Each trial below was made on the parent, the best design so far, beginning with a three-helix minibinder of 66 residues. The target is a transcriptional repressor from Actinomycetota, possibly one domain of it. Structures and outcomes alike are computed, not measured, so real experiments might show different binding effects.

Target sequence: MSIDEVLRAQDFRVTRARTLVWQVLDEAQSHLSAADILQRVHDYDESINSSSVYRALSLFAELELVRETRQGELSTWEPAHDDAVIHLRCELCDITIHFDAPTVNNLRKQVGNITNFTPTSIDVRISGVCESCSSAT

Starting design: MSVGERIFATYSRLLERAHRQGRSEAASELFRQFVSALKRAGVSREERREEIRRFVRLAMRLERQQ

Backbone model:
Amino acid sequence: MSIDEVLRAQDFRVTRARTLVWQVLDEAQSHLSAADILQRVHDYDESINSSSVYRALSLFAELELVRETRQGELSTWEPAHDDAVIHLRCELCDITIHFDAPTVNNLRKQVGNITNFTPTSIDVRISGVCESCSSAT
Amino acid sequence: MSVGERIFATYSRLLERAHRQGRSEAASELFRQFVSALKRAGVSREERREEIRRFVRLAMRLERQQ
């Protein structure tokens, strides 16, 4: 199933910028800044400008196909194919970290075994102390 | 449960089954059938977008599990 099919099914135009931004995110297996995305898109097509990249990311976020993670004033982007996210918050410095954990899929399966309930998202929040704060003591 | 949610439940089960059978190529056909079923049932454009998002995210999650 391609991003082009998804866009058409929701009555959005398929553009080269949208196709390439999605391709770059899908290939990366990691979080990318908008600058990282633009650079990788340029490996395919140098004519794509930054405004087209931002508009594609904004659309994908509106469609919930990507997830934006803020670290201060900088944002990074990744596909939202993992609905289950663990959020770690440091109680000392207030940094927030998220990651995917295979065990959250087990939680999804257990909930899905409850009659007629299909989870669409799971948000796990864990408070603790980050490595930096722990090392400083 | 809405008609759209029932259609999603049906097609999500078919997609999960196809994935367990190693038939990853079936996702595009199931997606087309799913979108068509929502339209035939008269599901509103706004609800169709919501159900389409749910299907796409499920498909992406299943692909990552392989």
């Amino acid at each position: 199933m391609s991003i082009d099919e998804v866009l058409r099914a929701q009555d959005f135009r398929v553009t080269r910028a949208r196709t390439l931004v999605w391709q770059v995110l899908d290939e990366a297996q990691s979080h990318l800044s908008a600058a990282d995305i633009l650079q990788r898109v340029h490996d395919y097509d140098e004519s794509i400008n930054s405004s087209s990249v931002y508009r594609a990311l904004s659309l994908f976020a509106e469609l919930e196909l990507v997830r934006e993670t803020r670290q201060g004033e900088l944002s990074t982007w990744e596909p939202a194919h993992d609905d289950a996210v663990i959020h770690l918050r440091c109680e000392l410095c207030d940094i927030t970290i998220h990651f995917d954990a295979p065990t959250v899929n087990n939680l999804r399966k257990q909930v899905g075994n409850i009659t007629n309930f299909t989870p669409t998202s799971i948000d796990v929040r864990i408070s603790g102390v980050c490595e930096s704060c722990s090392s400083a003591t | 449960m809405s008609v759209g949610e029932r259609i999603f439940a049906t097609y999500s089960r078919l997609l999960e089954r196809a994935h367990r059978q190693g038939r990853s190529e079936a996702a595009s056909e199931l997606f087309r059938q799913f979108v068509s079923a929502l339209k035939r049932a008269g599901v509103s454009r706004e609800e169709r977008r919501e159900e389409i998002r749910r299907f796409v995210r499920l498909a992406m999650r299943l692909e990552r599990q392989q």

In the starting design, helices 2 and 3 of the binder lay against the target. In helix 2, the binder's F31 nestled among the target's M1, E5, V6 and A9, with S28 and R32 also reaching E5. In helix 3, V56 met M1, V6 and L65, while M60 covered W22, P79, A80 and H81. Around this greasy center, binder arginines paired with target acids: R45 with D11, R53 with E64, R57 with E64 and D83, and R61 with D83. Helix 1 faced away.

## Trial 1: F55M/R57E

Mutant F55M/R57E was evaluated for its effect on binding to the target, and the predicted call was strongly unfavorable. The starting design remained the parent. Both positions lie in helix 3. F55 had touched the target's M1, and R57 had formed salt bridges with E64 and D83. The model found no reliable placement for either new side chain. A likely reason is charge: glutamate at 57 would face those two target acids with a like charge.

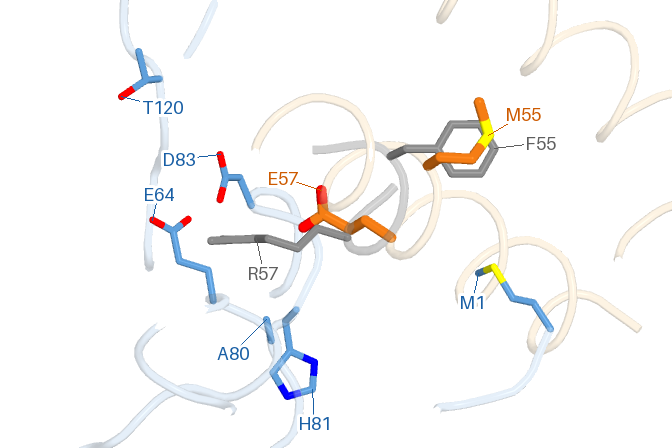
Substitutions F55M and R57E near the target's M1, E64 and D83, with the old side chains in gray, the new ones in orange and the target's residues in blue. Only one of the repeated predictions is pictured each time, with dashes for its possible hydrogen bonds; the discussion ignores those that don't recur across predictions.

## Trial 2: R53W/R61H

The interface with the target after R53W/R61H was predicted to be less stable, and the parent was kept. In helix 3, R53 had paired with the target's E64 and lain against L63, while R61 had bridged to D83 and hydrogen-bonded to H81, backbone to backbone. Neither replacement was placed with confidence. Histidine is mostly uncharged near neutral pH, so weaker pairing with D83 may have contributed, though the two substitutions cannot be separated.

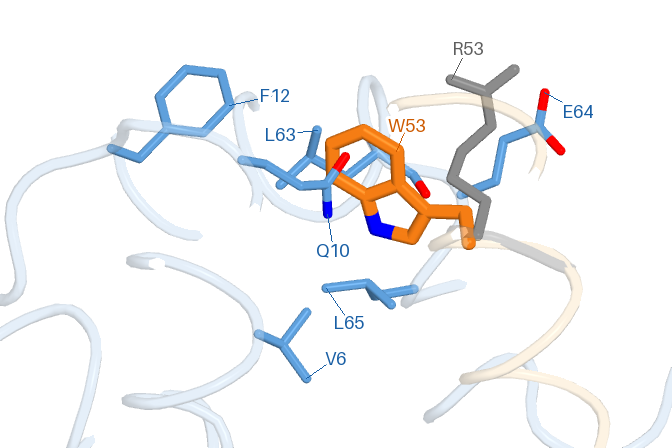
Substitution R53W, laid onto the earlier design's pose, near the target's L63, E64 and L65.

## Trial 3: E29P/M60R

The complex formed by the target and the binder bearing E29P/M60R was predicted to be about as tight as the parent's, so neither substitution was carried forward. Position 29, in helix 2, had no lasting contact with the target before or after. In helix 3, M60 had covered the target's W22, P79, A80 and H81; R60 kept only W22 but gained a salt bridge with D26. That new charge pair may have offset the lost greasy contact.

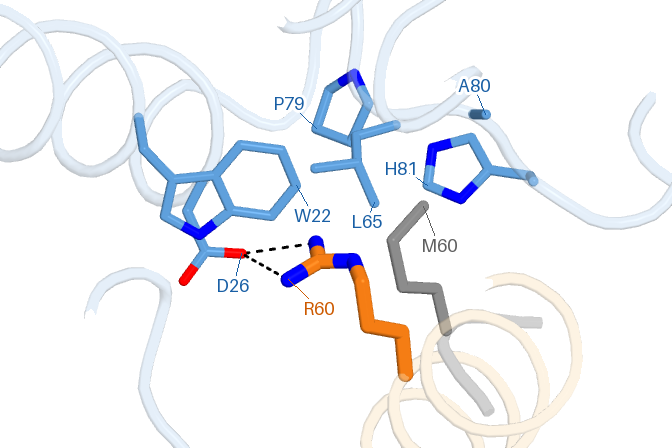
Substitution M60R near the target's W22, D26, P79, A80 and H81.

## Trial 4: F8V/R64K

Scoring F8V/R64K suggested essentially unchanged binding to the target, and the parent stayed as it was. F8 sits in helix 1, away from the target, and V8 made no lasting contact there either. R64, near the end of helix 3, had rested against the target's H81, and K64 did the same. Lysine keeps the positive charge and a long chain, which probably explains the tolerance, even though R53 lost L63 and R61 lost its backbone hydrogen bond to H81.

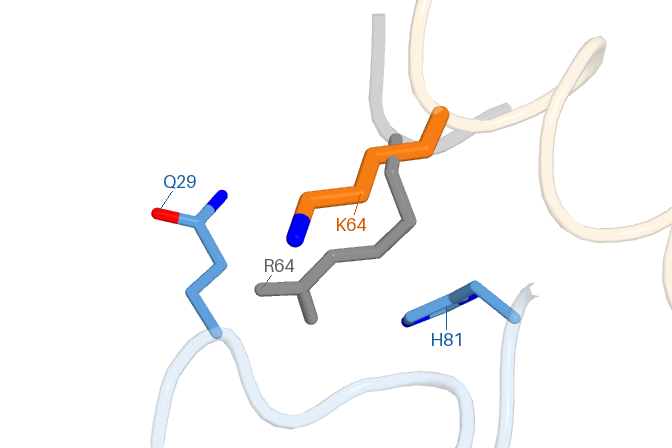
Substitution R64K near the target's Q29 and H81.

## Trial 5: F31D/Q65T

With mutant F31D/Q65T, predicted target binding was greatly diminished, and the parent was retained. F31, in helix 2, had filled a patch formed by the target's M1, E5, V6 and A9. Q65, at the end of helix 3, had only grazed N105. Neither new residue was given a trustworthy position. Aspartate is small and charged, so it probably could not replace the phenylalanine's greasy contact, and it would also sit near the like-charged E5.

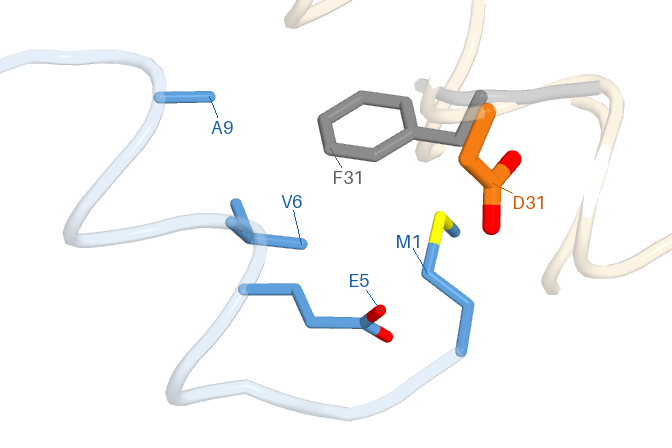
Substitution F31D, laid onto the earlier design's pose, near the target's M1, E5, V6 and A9.

## Trial 6: R53M/M60F

Mutant R53M/M60F was evaluated for its effect on binding to the target, and the predicted call was strongly favorable. Both substitutions were carried forward into a new parent. In helix 3, R53 had paired with the target's E64; M53 instead settled against V6, Q10, L63 and L65. M60 had covered W22, P79, A80 and H81; F60 kept W22 and took up M1, V6 and L65. The whole pose shifted, and E63 gained a hydrogen bond to the backbone of M1. More greasy contact at the center may explain the gain, but the pair was tested only together.

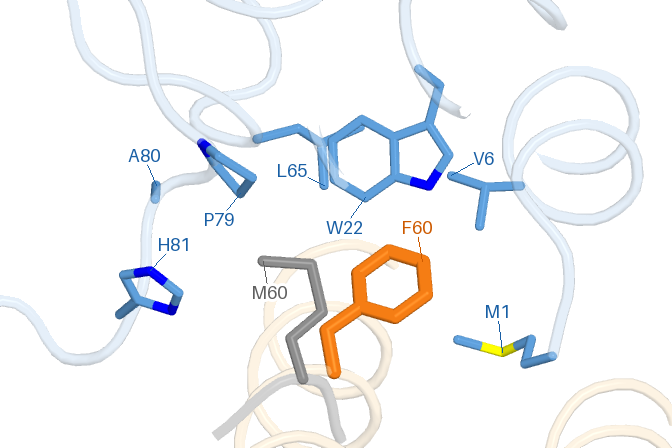
Substitution M60F near the target's M1, V6, W22, L65 and P79.

## Trial 7: R57S/R64M

The interface with the target after R57S/R64M was predicted to be far less stable, so the parent was unchanged. R57 had formed a salt bridge with the target's E64, whereas S57 only brushed H81 and D83. R64 had hydrogen-bonded to H81 and lain against it; M64 kept just the looser contact. The pose moved, and M53 lost L63. Giving up two positive charges beside an acidic stretch of the target is a plausible cause.

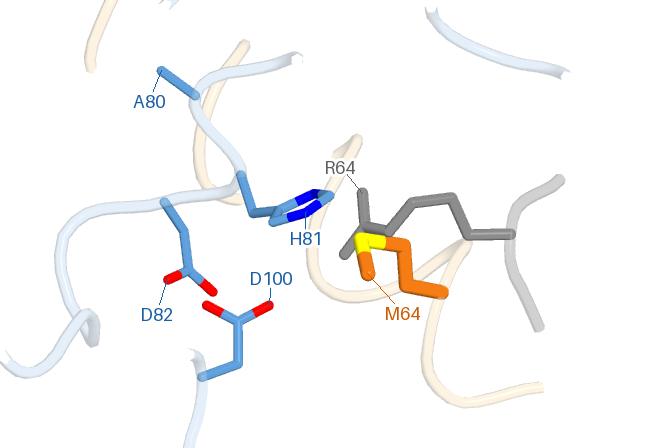
Substitution R64M near the target's A80, H81, D82 and D100.

## Trial 8: Q33E/M53R

The complex formed by the target and the binder bearing Q33E/M53R was predicted to be looser than with the parent, which was kept. Position 33, in helix 2, made no lasting target contact with either residue. At 53, the return to arginine restored the salt bridge with the target's E64 but gave up V6, Q10 and L65, and F60 also lost L65. The regained charge pair probably did not make up for the lost greasy contact.

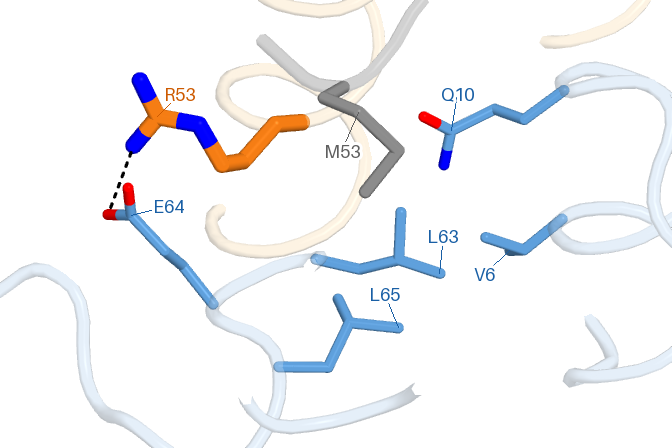
Substitution M53R near the target's V6, Q10, L63, E64 and L65.

## Trial 9: R49D/V56A

Scoring R49D/V56A suggested better binding to the target, and both substitutions joined R53M and M60F in the new parent. In helix 3, R49 had contacted the target's Q10 through both backbone and side chain; D49 kept the backbone hydrogen bond and some side-chain contact. V56 had touched M1 and V6, and A56 kept only V6. Meanwhile F60 gained S2 and I3, and R64 gained a salt bridge with D26. The smaller alanine may have let the helix settle closer, but the contacts give no clear reason for aspartate to help at 49.

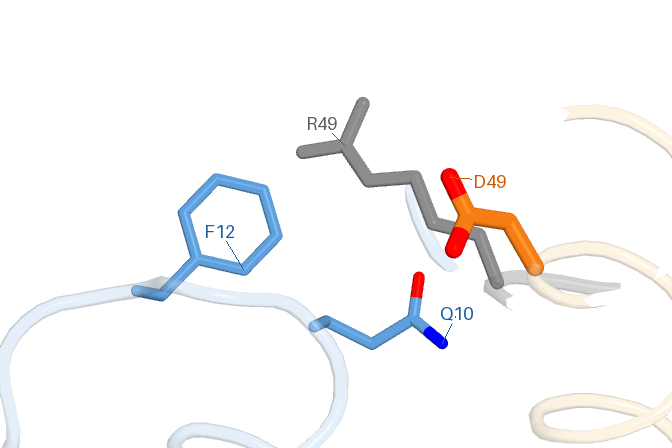
Substitution R49D near the target's Q10 and F12.

## Trial 10: I52N/F60W

With mutant I52N/F60W, predicted target binding was greatly diminished, and the parent was kept. I52, in helix 3, had lightly touched the target's A9 and Q10; N52 hydrogen-bonded to Q10. W60 held M1, I3, V6, W22 and L65 and added a hydrogen bond to the backbone of M1, but lost S2. M53 also lost L63, and R57 lost E64. Tryptophan's extra bulk may have disturbed these neighbors, although the surviving contacts do not fully explain so large a drop.

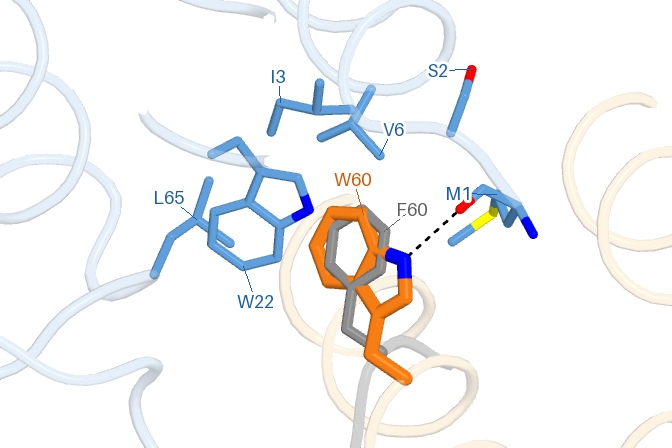
Substitution F60W near the target's M1, S2, I3, V6, W22 and L65.

## Trial 11: E29P/R45K

Mutant E29P/R45K was evaluated for its effect on binding to the target, and the predicted call was neutral. The parent was not replaced. Position 29 again had no lasting target contact with either residue. R45, in helix 3, had formed a salt bridge with the target's D11, and K45 formed one too. Because both side chains are long and positively charged, this exchange probably preserved what mattered there.

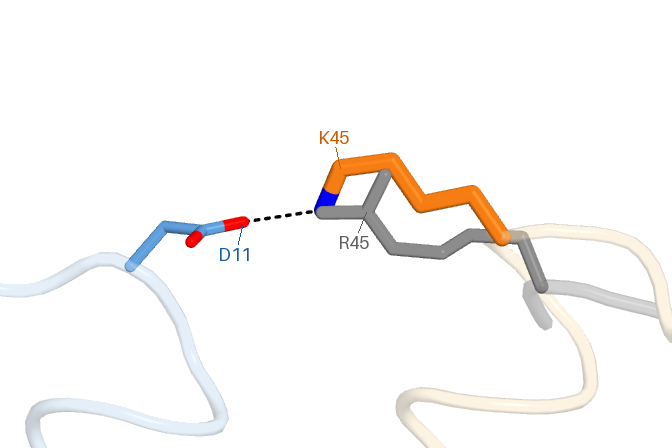
Substitution R45K near the target's D11.

## Trial 12: A59L/R61D

The interface with the target after A59L/R61D was predicted to be far less stable, and the parent stood. A59, in helix 3, had rested against the target's M1, while R61 in this parent had formed a salt bridge with D82. Neither new side chain could be placed reliably. Aspartate at 61 would set a negative charge against D82, a likely source of repulsion, though the bulkier leucine may also have played a part.

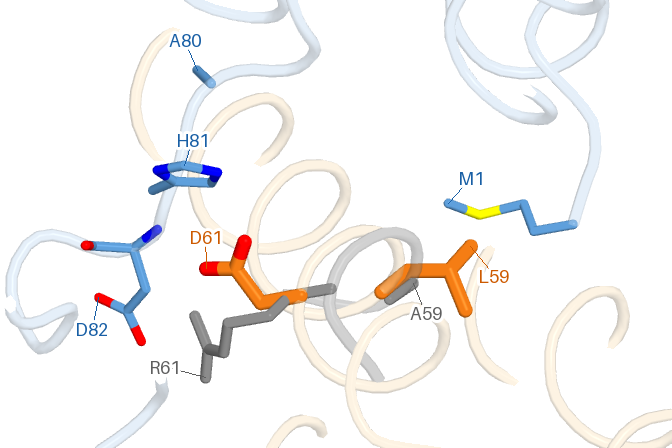
Substitutions A59L and R61D, laid onto the earlier design's pose, near the target's M1, H81 and D82.

## Trial 13: S28M/F60Q

The complex formed by the target and the binder bearing S28M/F60Q was predicted to be much looser than with the parent, so neither substitution was kept. S28, in helix 2, had hydrogen-bonded to the target's E5. F60 had sat among M1, S2, I3, V6, W22 and L65. The model gave no dependable position for either replacement. Glutamine is polar and lacks an aromatic ring, so it was probably a poor match for that largely greasy pocket.

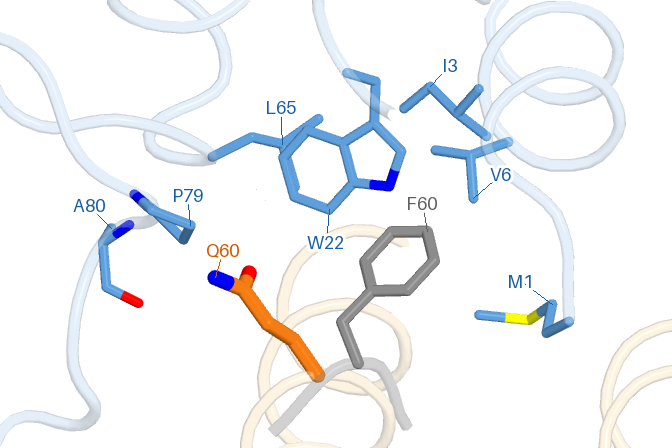
Substitution F60Q, laid onto the earlier design's pose, near the target's M1, I3, V6, W22 and L65.

## Trial 14: E46R/D49R

Scoring E46R/D49R suggested much poorer binding to the target, and the parent was retained. E46, in helix 3, had made no lasting target contact, while D49 had met the target's Q10 through a backbone hydrogen bond and its side chain. Neither arginine was confidently placed. The earlier contacts do not explain the size of the loss, nor which substitution caused it.

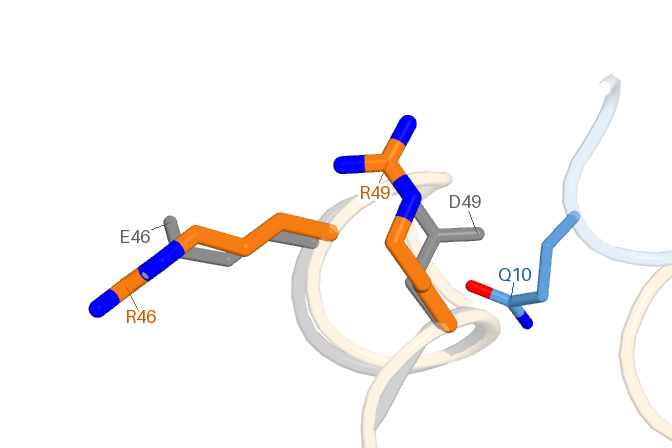
Substitutions E46R and D49R, laid onto the earlier design's pose, near the target's Q10.

## Trial 15: A27L/F31L

With mutant A27L/F31L, predicted target binding was greatly diminished, and the parent was unchanged. Both positions are in helix 2. A27 had only grazed the target's M1, and L27 did no more. F31 had touched M1, E5, V6 and A9; L31 kept M1 and E5 but lost the other two. R61 also came near the like-charged R108. Leucine is greasy but smaller than phenylalanine and not aromatic, so it probably filled the patch less well.

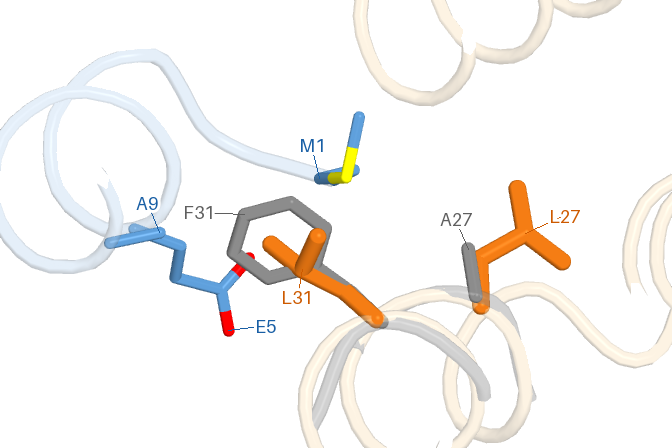
Substitutions A27L and F31L, with the old binder laid onto the new pose, near the target's M1, E5 and A9.

## Trial 16: A27N/E63D

Mutant A27N/E63D was evaluated for its effect on binding to the target, and the predicted call was neutral. The parent was kept. In helix 2, N27 made firmer contact with the target's M1 than A27 had. In helix 3, E63 had hydrogen-bonded to the backbone of M1, and the shorter D63 lost that bond. The gain at one position may have balanced the loss at the other.

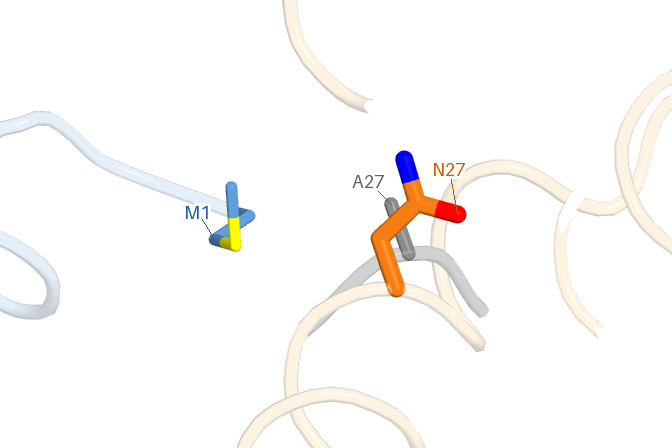
Substitution A27N near the target's M1.

## Trial 17: R57E/E63R

The interface with the target after R57E/E63R was predicted to be far less stable, and the parent stayed in place. In helix 3, R57 had hydrogen-bonded to the backbone of the target's L63 and lain along E64, while E63 had hydrogen-bonded to the backbone of M1. No reliable contacts could be read for the replacements. Glutamate at 57 would bring a like charge up to E64, which probably weakened the fit.

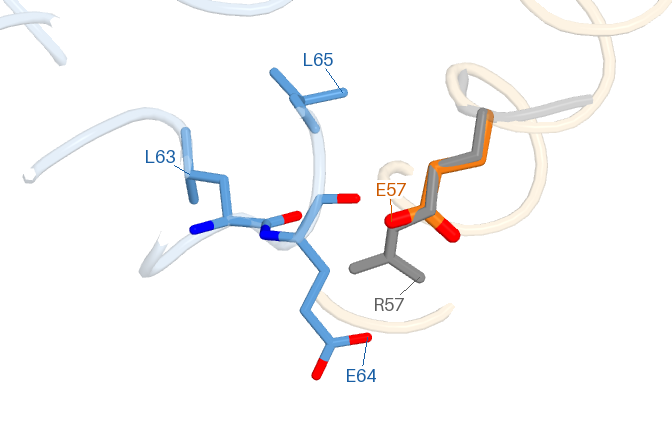
Substitution R57E, laid onto the earlier design's pose, near the target's L63, E64 and L65.

## Trial 18: A27S/A56Q

The complex formed by the target and the binder bearing A27S/A56Q was predicted to be much looser than with the parent, which was retained. A27 had only skimmed the target's M1, and A56, in helix 3, had rested against V6. Neither new residue was positioned with confidence. Glutamine is larger and more polar than alanine, so it probably suited the close, greasy contact with V6 poorly.

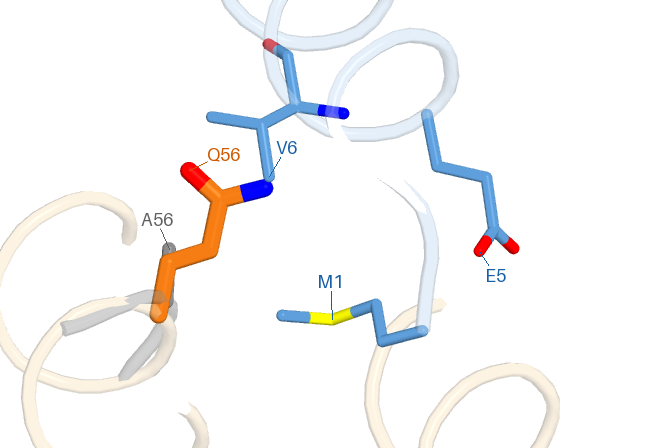
Substitution A56Q, laid onto the earlier design's pose, near the target's M1, E5 and V6.

## Trial 19: S28N/F60L

Scoring S28N/F60L suggested much poorer binding to the target, so the parent was kept. S28 had hydrogen-bonded to the target's E5, and F60 had filled the pocket lined by M1, S2, I3, V6, W22 and L65. Neither replacement had a dependable position. Leucine is greasy but has no aromatic ring and is smaller, so it may have left that pocket underfilled; the change at 28 may also have contributed.

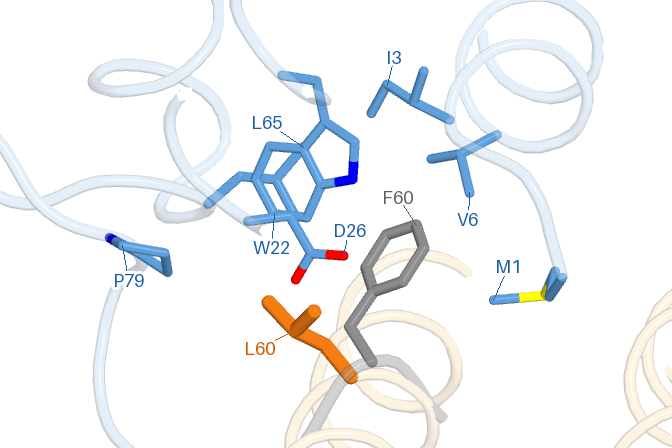
Substitution F60L, laid onto the earlier design's pose, near the target's M1, I3, V6, W22 and L65.

## The best design

The best design was the parent formed in trial 9, carrying R49D, R53M, V56A and M60F. Its predicted binding was far better than the starting design's, and its interface was modelled with confidence.

Final design: MSVGERIFATYSRLLERAHRQGRSEAASELFRQFVSALKRAGVSREERDEEIMRFARLAFRLERQQ

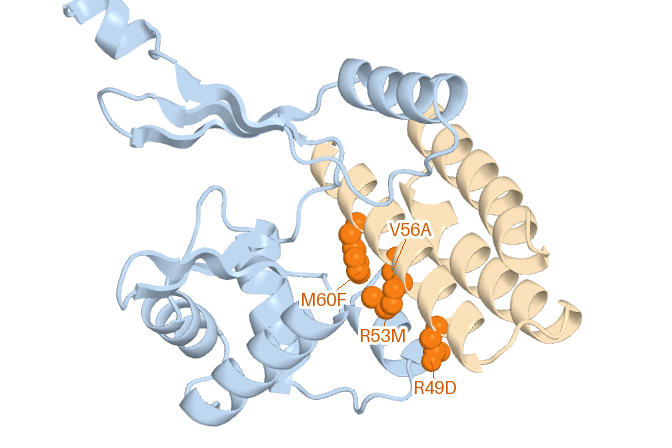
The whole final complex, with the target in pale blue, the binder in pale orange and the side chains that differ from the start as orange spheres.

## What this target wants from a binder

The predictions favored a greasy center ringed by positive charge. At position 60, phenylalanine in the pocket formed by the target's M1, S2, I3, V6, W22 and L65 was part of the best design; tryptophan, glutamine and leucine all came with large predicted losses, each alongside a second substitution. Phenylalanine at 31 also looked important, since aspartate and leucine both fared badly in pairs. Methionine at 53 appeared to suit V6, L63 and L65 better than arginine, and a small alanine at 56 seemed preferable to glutamine.

Around that center, positive charge is the safer choice opposite the target's acids. Arginine at 57 is worth keeping near E64: glutamate failed there in two different pairings, and serine in one. Arginine at 61, facing D82, also looked better than histidine or aspartate, though neither was tested alone. Lysine served as well as arginine at 45, opposite D11, and was tolerated at 64 in the starting design.

Aspartate at 49 is favored only tentatively, because its contacts do not explain the benefit. Positions 29 and 63 tolerated the mild changes tried, proline and aspartate, as did 27 with asparagine. The main things to avoid are negative charges facing the target's acids and polar or undersized side chains in the greasy center.